Scientist: The target is phenylacetate-CoA oxygenase subunit PaaC, from Actinomycetota.

Target sequence: MTALTKTLKPLDGYALALGDDALISSHRLSEWLTYAPDLEEEVALANIALDQLGQARHLLGFAGRSSGLSEDELAYQRVDREYRNSLLAELPNGDFAHTILRLFFFSTYQRLLYAGLTASADGELAAFAAKAAVEVGYHHEYAVSWTLRLGDGTEESHDRAAAALAELWPYTAELFAVDEDVAALAAEGLVPDPESLAGPWSEQVGTVLAQATLGTAPSGTWRPSGGRAGLHTEALGYLLAEMQSVHRAHPGATW

Starting minibinder: SPFKEFLKQFNPEEQVRIATAVVKGLLAMRRYGPLSLKETEDTFQMVYDAVLDFQELIEEEEAAQ

The two are predicted to dock like this:
């Protein structure tokens, strides 16, 4: 637990976690913007990254307002142990199938989460969620379409999607984890109960996986977690070092 | 878009080369920290719009063949 989480109101800590999800997801998606305009799908992923960045800005602004912390202070002055994003969001990009399957799992979660958040007793979060739900609805449609095309495509595209499913699946459970603060907020009608999202999420994901001929969800018991509590993979450290770096004026330091 | 209008003075190969250079320059901007998040979002939006405009130019030229 970090000093920042000890000073934030529970609702602000909740918004911080959602903002961190969106910020880290935006950065991962923006990594695909590397080549000229004949990369149609990378342009589509950049558009999704822009939506996620806008959501991150709103959520971080909300999270810091009562404590006098700006969205920039929250994004650039926190170390990895102070970030509250899910582990799913921070994993390195793999191939296209890996990125699509992660987006599919994550956008299905965000769509359900934001739909539930539209009923929040906090009017600003409810209004944010109404707009964000529309955006992630499109992200979800894009990811579903590609999941189906990869699964029902070539043998290679299917095998890549199946490998991505096996690798990413253990990280999806953390999305529905409930801690003491979130449970209290849900009881007050401020946020949806994350555990209540798991059933609908599993049903929607299972339907698409079956249609994509990717089979049923993996049955193993390994479920990594800790991102919501500041315990991250090494990947987040590298991502933050890049995102937060103070650039020096030397040409050899660029990628 | 001003970028699309600027590119029109160049042939298609030059347009691709210039757009590619813009995209590669933006790879360096994955280091968000020199900019506020707002400035970062505005910069991404500007580049995204320029890439979309360039894609439309290519499609229009192909259709006119």
């Amino acid at each position: 637990m970090t000093a920042l989480t000890k000073t934030l109101k529970p609702l602000d800590g909740y918004a911080l976690a959602l903002g961190d999800d969106a910020l880290i997801s935006s950065h991962r998606l923006s990594e695909w913007l590397t080549y000229a305009p004949d990369l149609e799908e990378e342009v589509a992923l950049a558009n999704i990254a822009l939506d996620q960045l806008g959501q991150a800005r709103h959520l971080l602004g909300f999270a810091g307002r009562s404590s006098g912390l700006s969205e920039d202070e929250l994004a650039y002055q926190r170390v990895d142990r102070e970030y509250r994003n899910s582990l799913l969001a921070e994993l390195p990009n793999g191939d296209f199938a890996h990125t699509i399957l992660r987006l599919f799992f994550f956008s299905t979660y965000q769509r359900l989460l934001y739909a539930g958040l539209t009923a929040s007793a906090d009017g600003e979060l409810a209004a944010f969620a109404a707009k964000a739900a529309v955006e992630v609805g499109y992200h979800h449609e894009y990811a579903v379409s590609w999941t189906l095309r990869l699964g029902d495509g070539t043998e290679e595209s299917h095998d890549r999607a199946a490998a991505a499913l096996a690798e990413l699946w253990p990280y999806t459970a953390e999305l529905f984890a409930v801690d003491e603060d979130v449970a209290a907020l849900a009881a007050e009608g401020l946020v949806p109960d994350p555990e209540s999202l798991a059933g609908p999420w599993s049903e929607q994901v299972g339907t698409v996986l079956a249609q994509a001929t990717l089979g049923t969800a993996p049955s193993g018991t390994w479920r990594p977690s800790g991102g919501r509590a500041g315990l991250h993979t090494e990947a987040l450290g590298y991502l933050l070092a890049e995102m937060q770096s103070v650039h020096r004026a030397h040409p050899g330091a660029t990628w | 878009s001003p970028f699309k209008e600027f590119l029109k003075q160049f042939n298609p190969e030059e347009q691709v080369r210039i757009a590619t250079a813009v995209v590669k320059g933006l790879l360096a901007m994955r280091r968000y920290g020199p900019l506020s998040l707002k400035e970062t979002e505005d910069t991404f939006q500007m580049v995204y719009d320029a890439v979309l405009d360039f894609q439309e130019l290519i499609e229009e030229e192909e259709a006119a063949q």

Colleague: However plausible, these structures and binding effects are predictions, not measurements.

Scientist: The first step is R31T/L37K. Binder Arg31 touches target Glu242, while binder Leu37 nestles against target Arg57, Glu71, Ala75 and Tyr76, with a backbone hydrogen bond to Asp72. Would the pair be a gain or a loss for binding?

Colleague: A predicted loss, with no reliable bound arrangement. Lysine's charge may suit that niche poorly, though either substitution could be responsible. The starting design remains the template, the best so far.

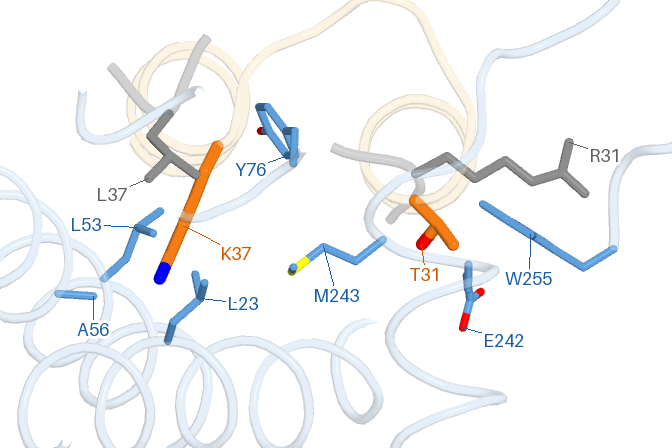
R31T/L37K overlaid on the template's pose near target Tyr76 and Glu242, with old side chains gray, new ones orange and target residues blue. These views use one predicted model apiece and draw its polar contacts as dashes; the discussion ignores those that don't recur across predictions.

Scientist: How would L37S alone, at that same niche, change engagement?

Colleague: It weakens predicted engagement, and the binder's placement becomes uncertain. Serine is probably too small and polar to replace leucine's packing.

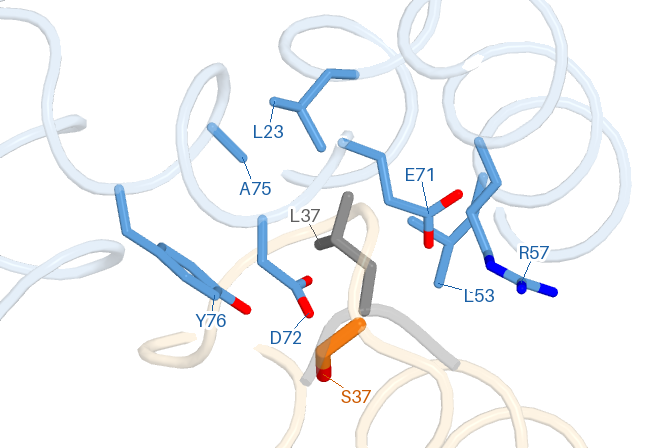
L37S overlaid on the template's pose near target Arg57, Ala75 and Tyr76.

Scientist: R31L/L37V puts nonpolar residues at both positions, beside target Glu242 and Tyr76 respectively. How does it fare against the template?

Colleague: It is predicted to fare worse, again without a dependable pose. Valine may be too short, but losing binder Arg31 could also matter.

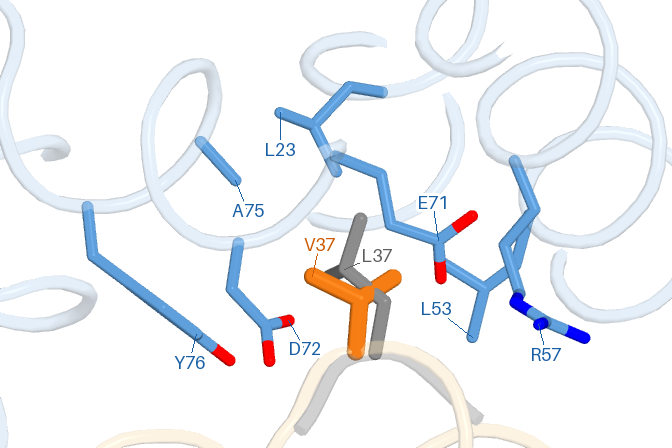
L37V among target Arg57, Glu71, Ala75 and Tyr76.

Scientist: Binder Ser36, in a loop, only grazes target Asp72 and Tyr76. Will S36I let the binder engage more strongly?

Colleague: No, less strongly in the prediction, and no clear placement emerges. Such faint contacts don't explain that. Perhaps serine helps start the following helix, which isoleucine does poorly.

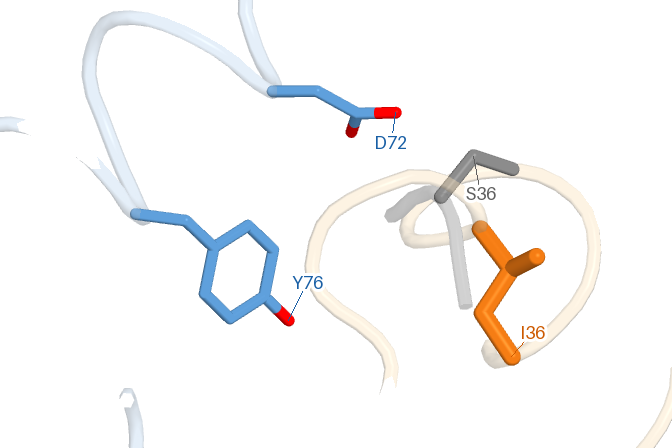
S36I beside target Asp72 and Tyr76.

Scientist: In the binder's third helix, Val51 touches target Pro37, and Gln55 brushes target Glu40 and Val43. Would V51L/Q55K be a gain or a loss?

Colleague: A predicted gain, and it becomes the template. Leu51 meets target Glu42 and Val43, and Lys55 rests on target Leu39. Elsewhere, binder Tyr32 gains a hydrogen bond to target Ser26. Leucine's longer reach and lysine's charge near the glutamates may both help, but their effects aren't separated.

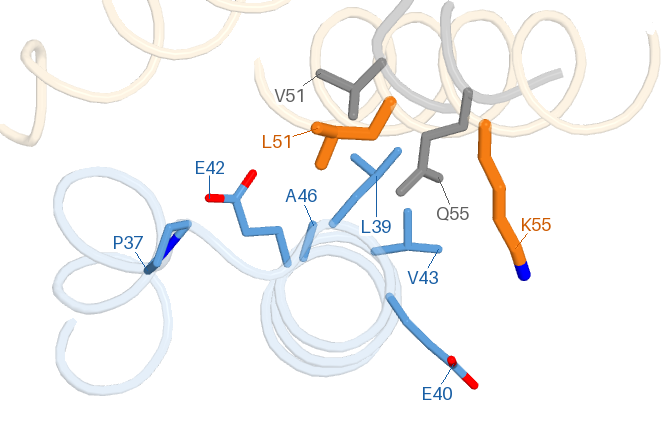
V51L/Q55K with target Pro37, Leu39, Glu40, Glu42 and Val43.

Scientist: Binder Leu37 still occupies its niche, and binder Gln45 lies against target Leu50. How would L37K/Q45S change engagement?

Colleague: It greatly weakens predicted engagement, leaving no trustworthy pose. Both substitutions could remove packing, so neither takes the blame from this step alone.

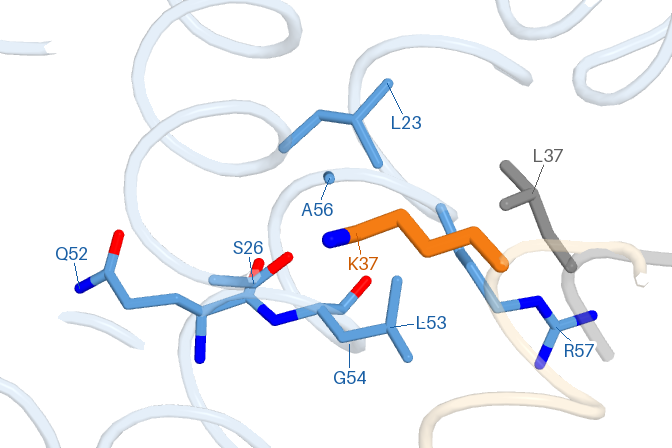
L37K overlaid on the template's pose near target Leu23, Leu53 and Arg57.

Scientist: Binder Leu51 contacts target Glu42 and Val43. How does L51R fare?

Colleague: Far worse by prediction, and its contacts can't be assigned reliably. Despite the nearby glutamate, this spot seems to favor compact nonpolar packing over a long, charged side chain.

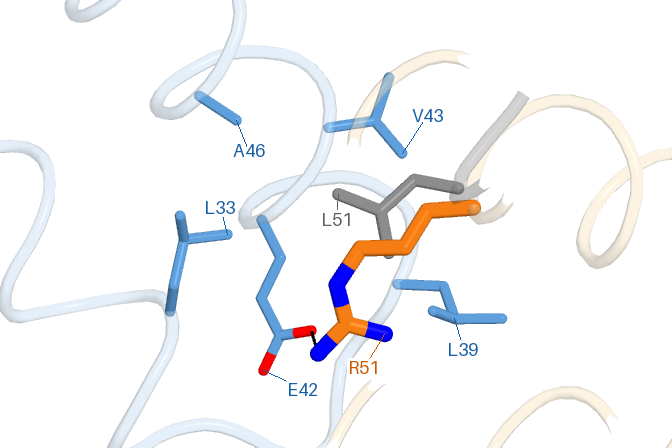
L51R near target Leu39, Glu42 and Val43.

Scientist: Will L37K by itself, replacing the leucine beside target Ala75 and Tyr76, give stronger engagement?

Colleague: No, the computed engagement is much weaker, with no settled pose. Lysine alone is enough to do the damage, probably because partly burying its charge costs more than the neighboring acidic residues repay.

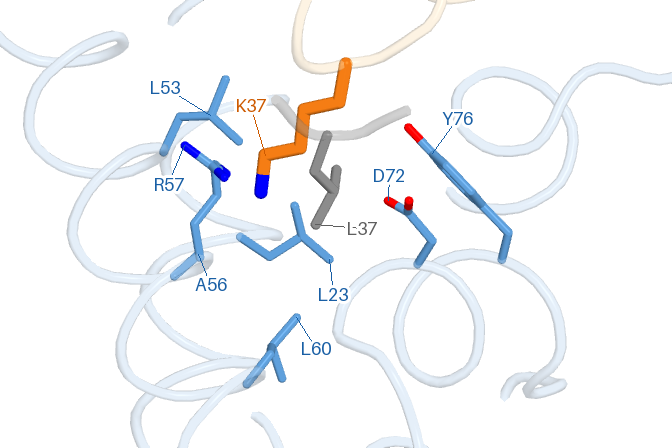
L37K overlaid on the template's pose near target Arg57, Asp72 and Tyr76.

Scientist: Binder Phe44, in the third helix, presses against target Ser30, Leu50 and Leu53. Would F44M be a gain or a loss?

Colleague: A large predicted gain, so it joins the template. Met44 keeps only Leu50 of those partners, but other contacts rearrange. Binder Arg31 forms a salt bridge with target Glu242, and the backbone of binder Leu35 hydrogen-bonds to target His247. Binder Arg30 trades its earlier contacts for a hydrogen bond to target Ser30. Flexible methionine may let the binder settle where the rigid ring did not.

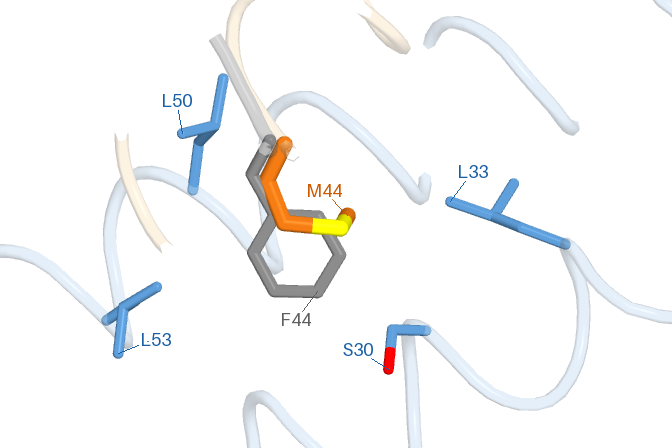
F44M with target Ser30, Leu33, Leu50 and Leu53.

Scientist: Binder Tyr32 now only skims target Val246 and Trp255, while binder Leu37 keeps its usual partners. How would Y32R/L37I change engagement?

Colleague: It weakens modelled engagement. Arg32 finds no stable partner, Ile37 touches target Leu53 instead of Ala75, and binder Leu35 loses its backbone hydrogen bonds to target Tyr76 and His247. Either substitution might disturb the loop between them.

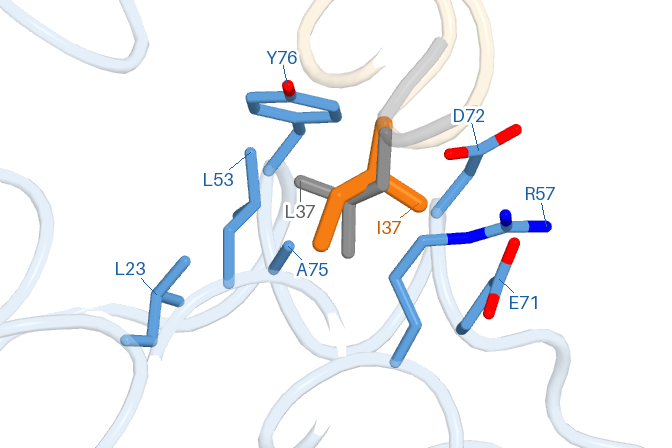
L37I among target Leu53, Arg57, Ala75 and Tyr76.

Scientist: Y32M/Y48T changes that lightly engaged tyrosine along with binder Tyr48, which spans target Val43, Ala46, Asn47 and Leu50. How does it fare?

Colleague: It is expected to fare worse. Met32 just brushes target Val246, and Thr48 retains only target Ala46 and Leu50. Losing the broad ring at position 48 is a plausible cause, though it isn't isolated.

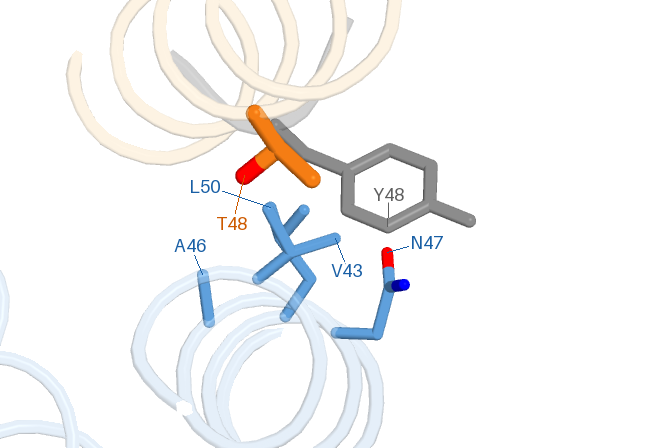
Y48T with target Val43, Ala46, Asn47 and Leu50.

Scientist: Binder Lys55 now lies along target Leu39, Glu40 and Val43. Will K55D let the binder engage more strongly?

Colleague: No, far less strongly in the model. Asp55 reaches only target Leu39, and the binder loop's hydrogen bond to target His247 disappears. Aspartate is shorter, and target Glu40 probably repels it.

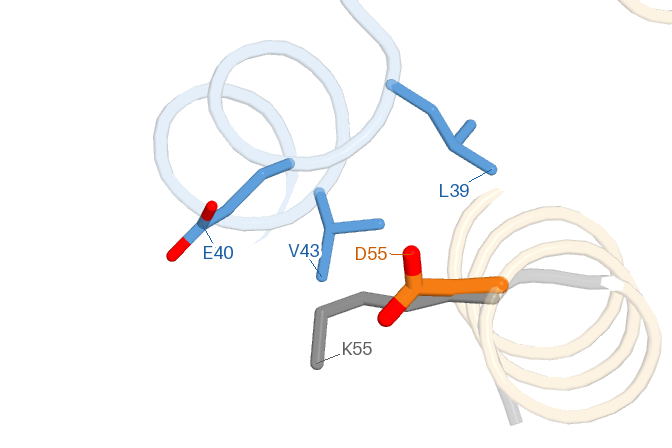
K55D beside target Leu39, Glu40 and Val43.

Scientist: R30P/K55E replaces that same lysine and binder Arg30, which hydrogen-bonds to target Ser30. A gain or a loss?

Colleague: A large predicted loss. The binder shifts, both new residues make only glancing contact, and the salt bridge to target Glu242 and hydrogen bond to target His247 go. Proline may distort the binder's second helix, while glutamate again puts negative charge near target Glu40.

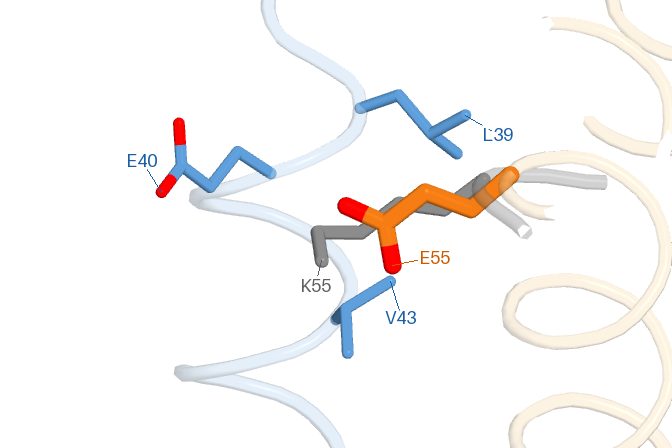
K55E beside target Leu39, Glu40 and Val43.

Scientist: Binder Arg31 pairs with target Glu242. Binder Glu41 forms a salt bridge with target Arg57 and touches target Leu53. How would R31P/E41R change engagement?

Colleague: It sharply weakens predicted engagement. Pro31 has no lasting contact, and Arg41 keeps only target Leu53. Both salt bridges vanish, and helix strain from proline or repulsion from target Arg57 could add to the cost.

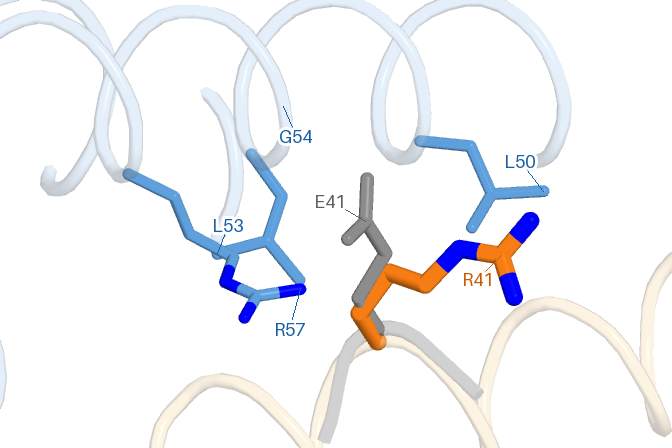
E41R near target Leu53 and Arg57.

Scientist: Binder Ala19, in the second helix, has no consistent target contact, and binder Phe54 leans on target Leu39. How does A19V/F54L fare?

Colleague: It fares better in the prediction and becomes the template. Val19 still lacks a target partner, and Leu54 keeps target Leu39. Binder Pro34 picks up target Ala253, while binder Leu27 loses target Thr34. These contacts don't clearly explain the gain; packing within the binder may contribute.

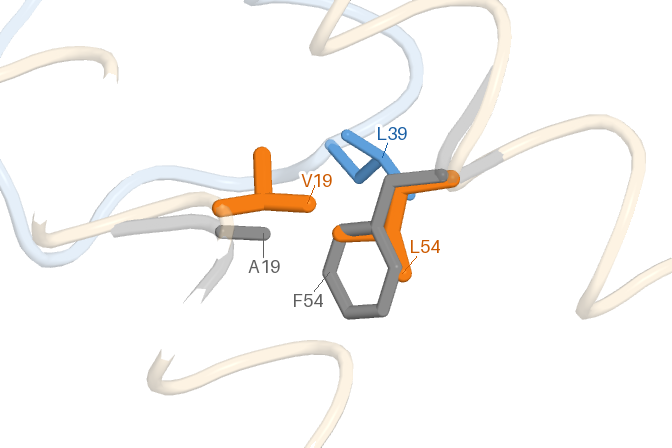
A19V/F54L with target Leu39.

Scientist: Binder Glu39 makes no regular contact, and binder Leu52 hardly reaches target Val43. Will E39Y/L52I give stronger engagement?

Colleague: No, predicted engagement is about the same, so the template stays. Ile52 rests against target Val43 and Tyr39 remains unengaged. Gains elsewhere, including a hydrogen bond from binder Thr40 to target Tyr76, may be offset by lost packing at binder Pro34.

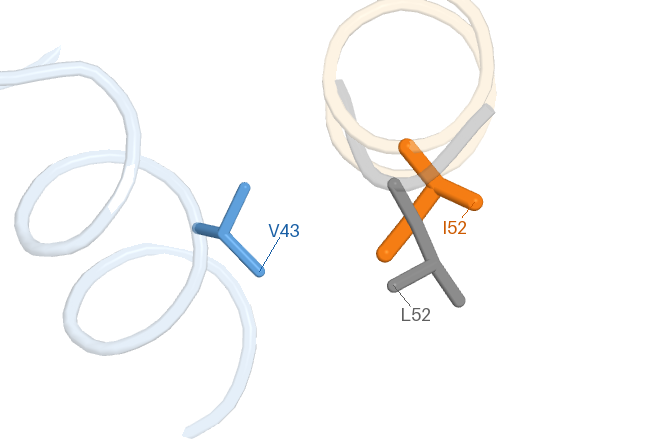
L52I beside target Val43.

Scientist: Binder Leu35 hydrogen-bonds through its backbone to target Tyr76 and His247, and binder Glu41 still pairs with target Arg57. Would L35V/E41V be a gain or a loss?

Colleague: A predicted loss. Val35 touches target Val246 and His247 without those hydrogen bonds, and Val41 touches target Leu53 and Arg57 without the salt bridge. Nonpolar contact apparently fails to replace the polar links, though each substitution's share is unknown.

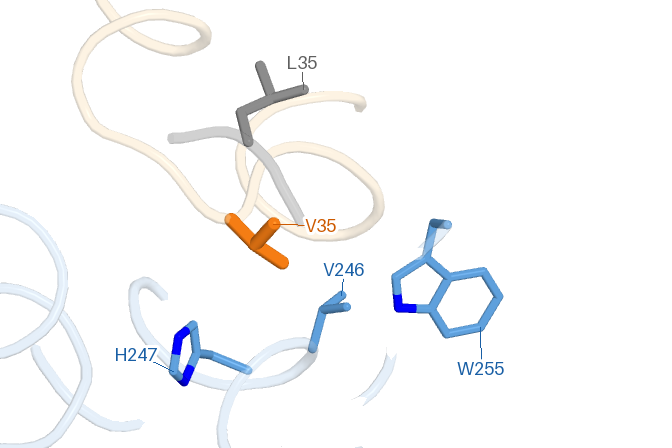
L35V near target Val246, His247 and Trp255.

Scientist: Which design ranks best overall?

Colleague: The one carrying A19V/F44M/V51L/F54L/Q55K. Its predicted binding is far better than the start's, and its interface is modelled with confidence.

Final sequence: SPFKEFLKQFNPEEQVRIVTAVVKGLLAMRRYGPLSLKETEDTMQMVYDALLDLKELIEEEEAAQ

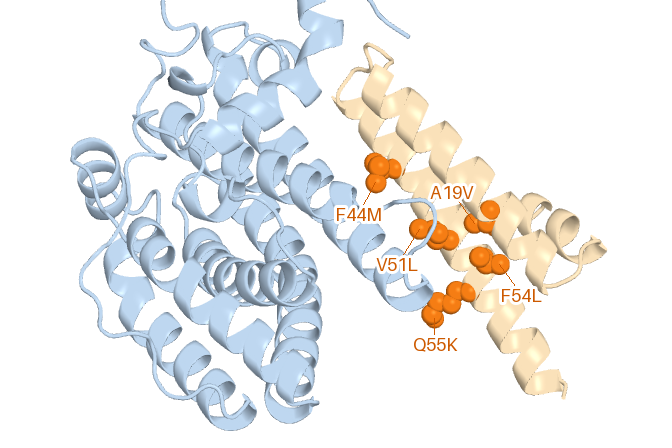
The final complex, with the target pale blue, the binder pale orange and side chains that differ from the start as orange spheres.

Scientist: So what does this target want from a binder?

Colleague: The predictions favor well-fitted packing along the binder's third helix. That means leucine at 37 beside target Tyr76, flexible methionine rather than phenylalanine at 44 against target Leu33 and Leu50, and probably a broad ring at 48. Leucines at 51 and 54 cover target Leu39, although each arrives with another substitution.

They also favor complementary charges around that packing, with binder Arg31 at target Glu242, binder Glu41 at target Arg57, and binder Lys55 near target Glu40. The binder loop seems best left able to hydrogen-bond to target Tyr76 and His247.

The clearest things to avoid in the binder, each predicted to hurt on its own, are serine or lysine at 37, isoleucine at 36, arginine at 51 and aspartate at 55. Proline at 30 or 31, valine or isoleucine at 37, and replacing Glu41 also look unfavorable, but that evidence comes only from paired substitutions.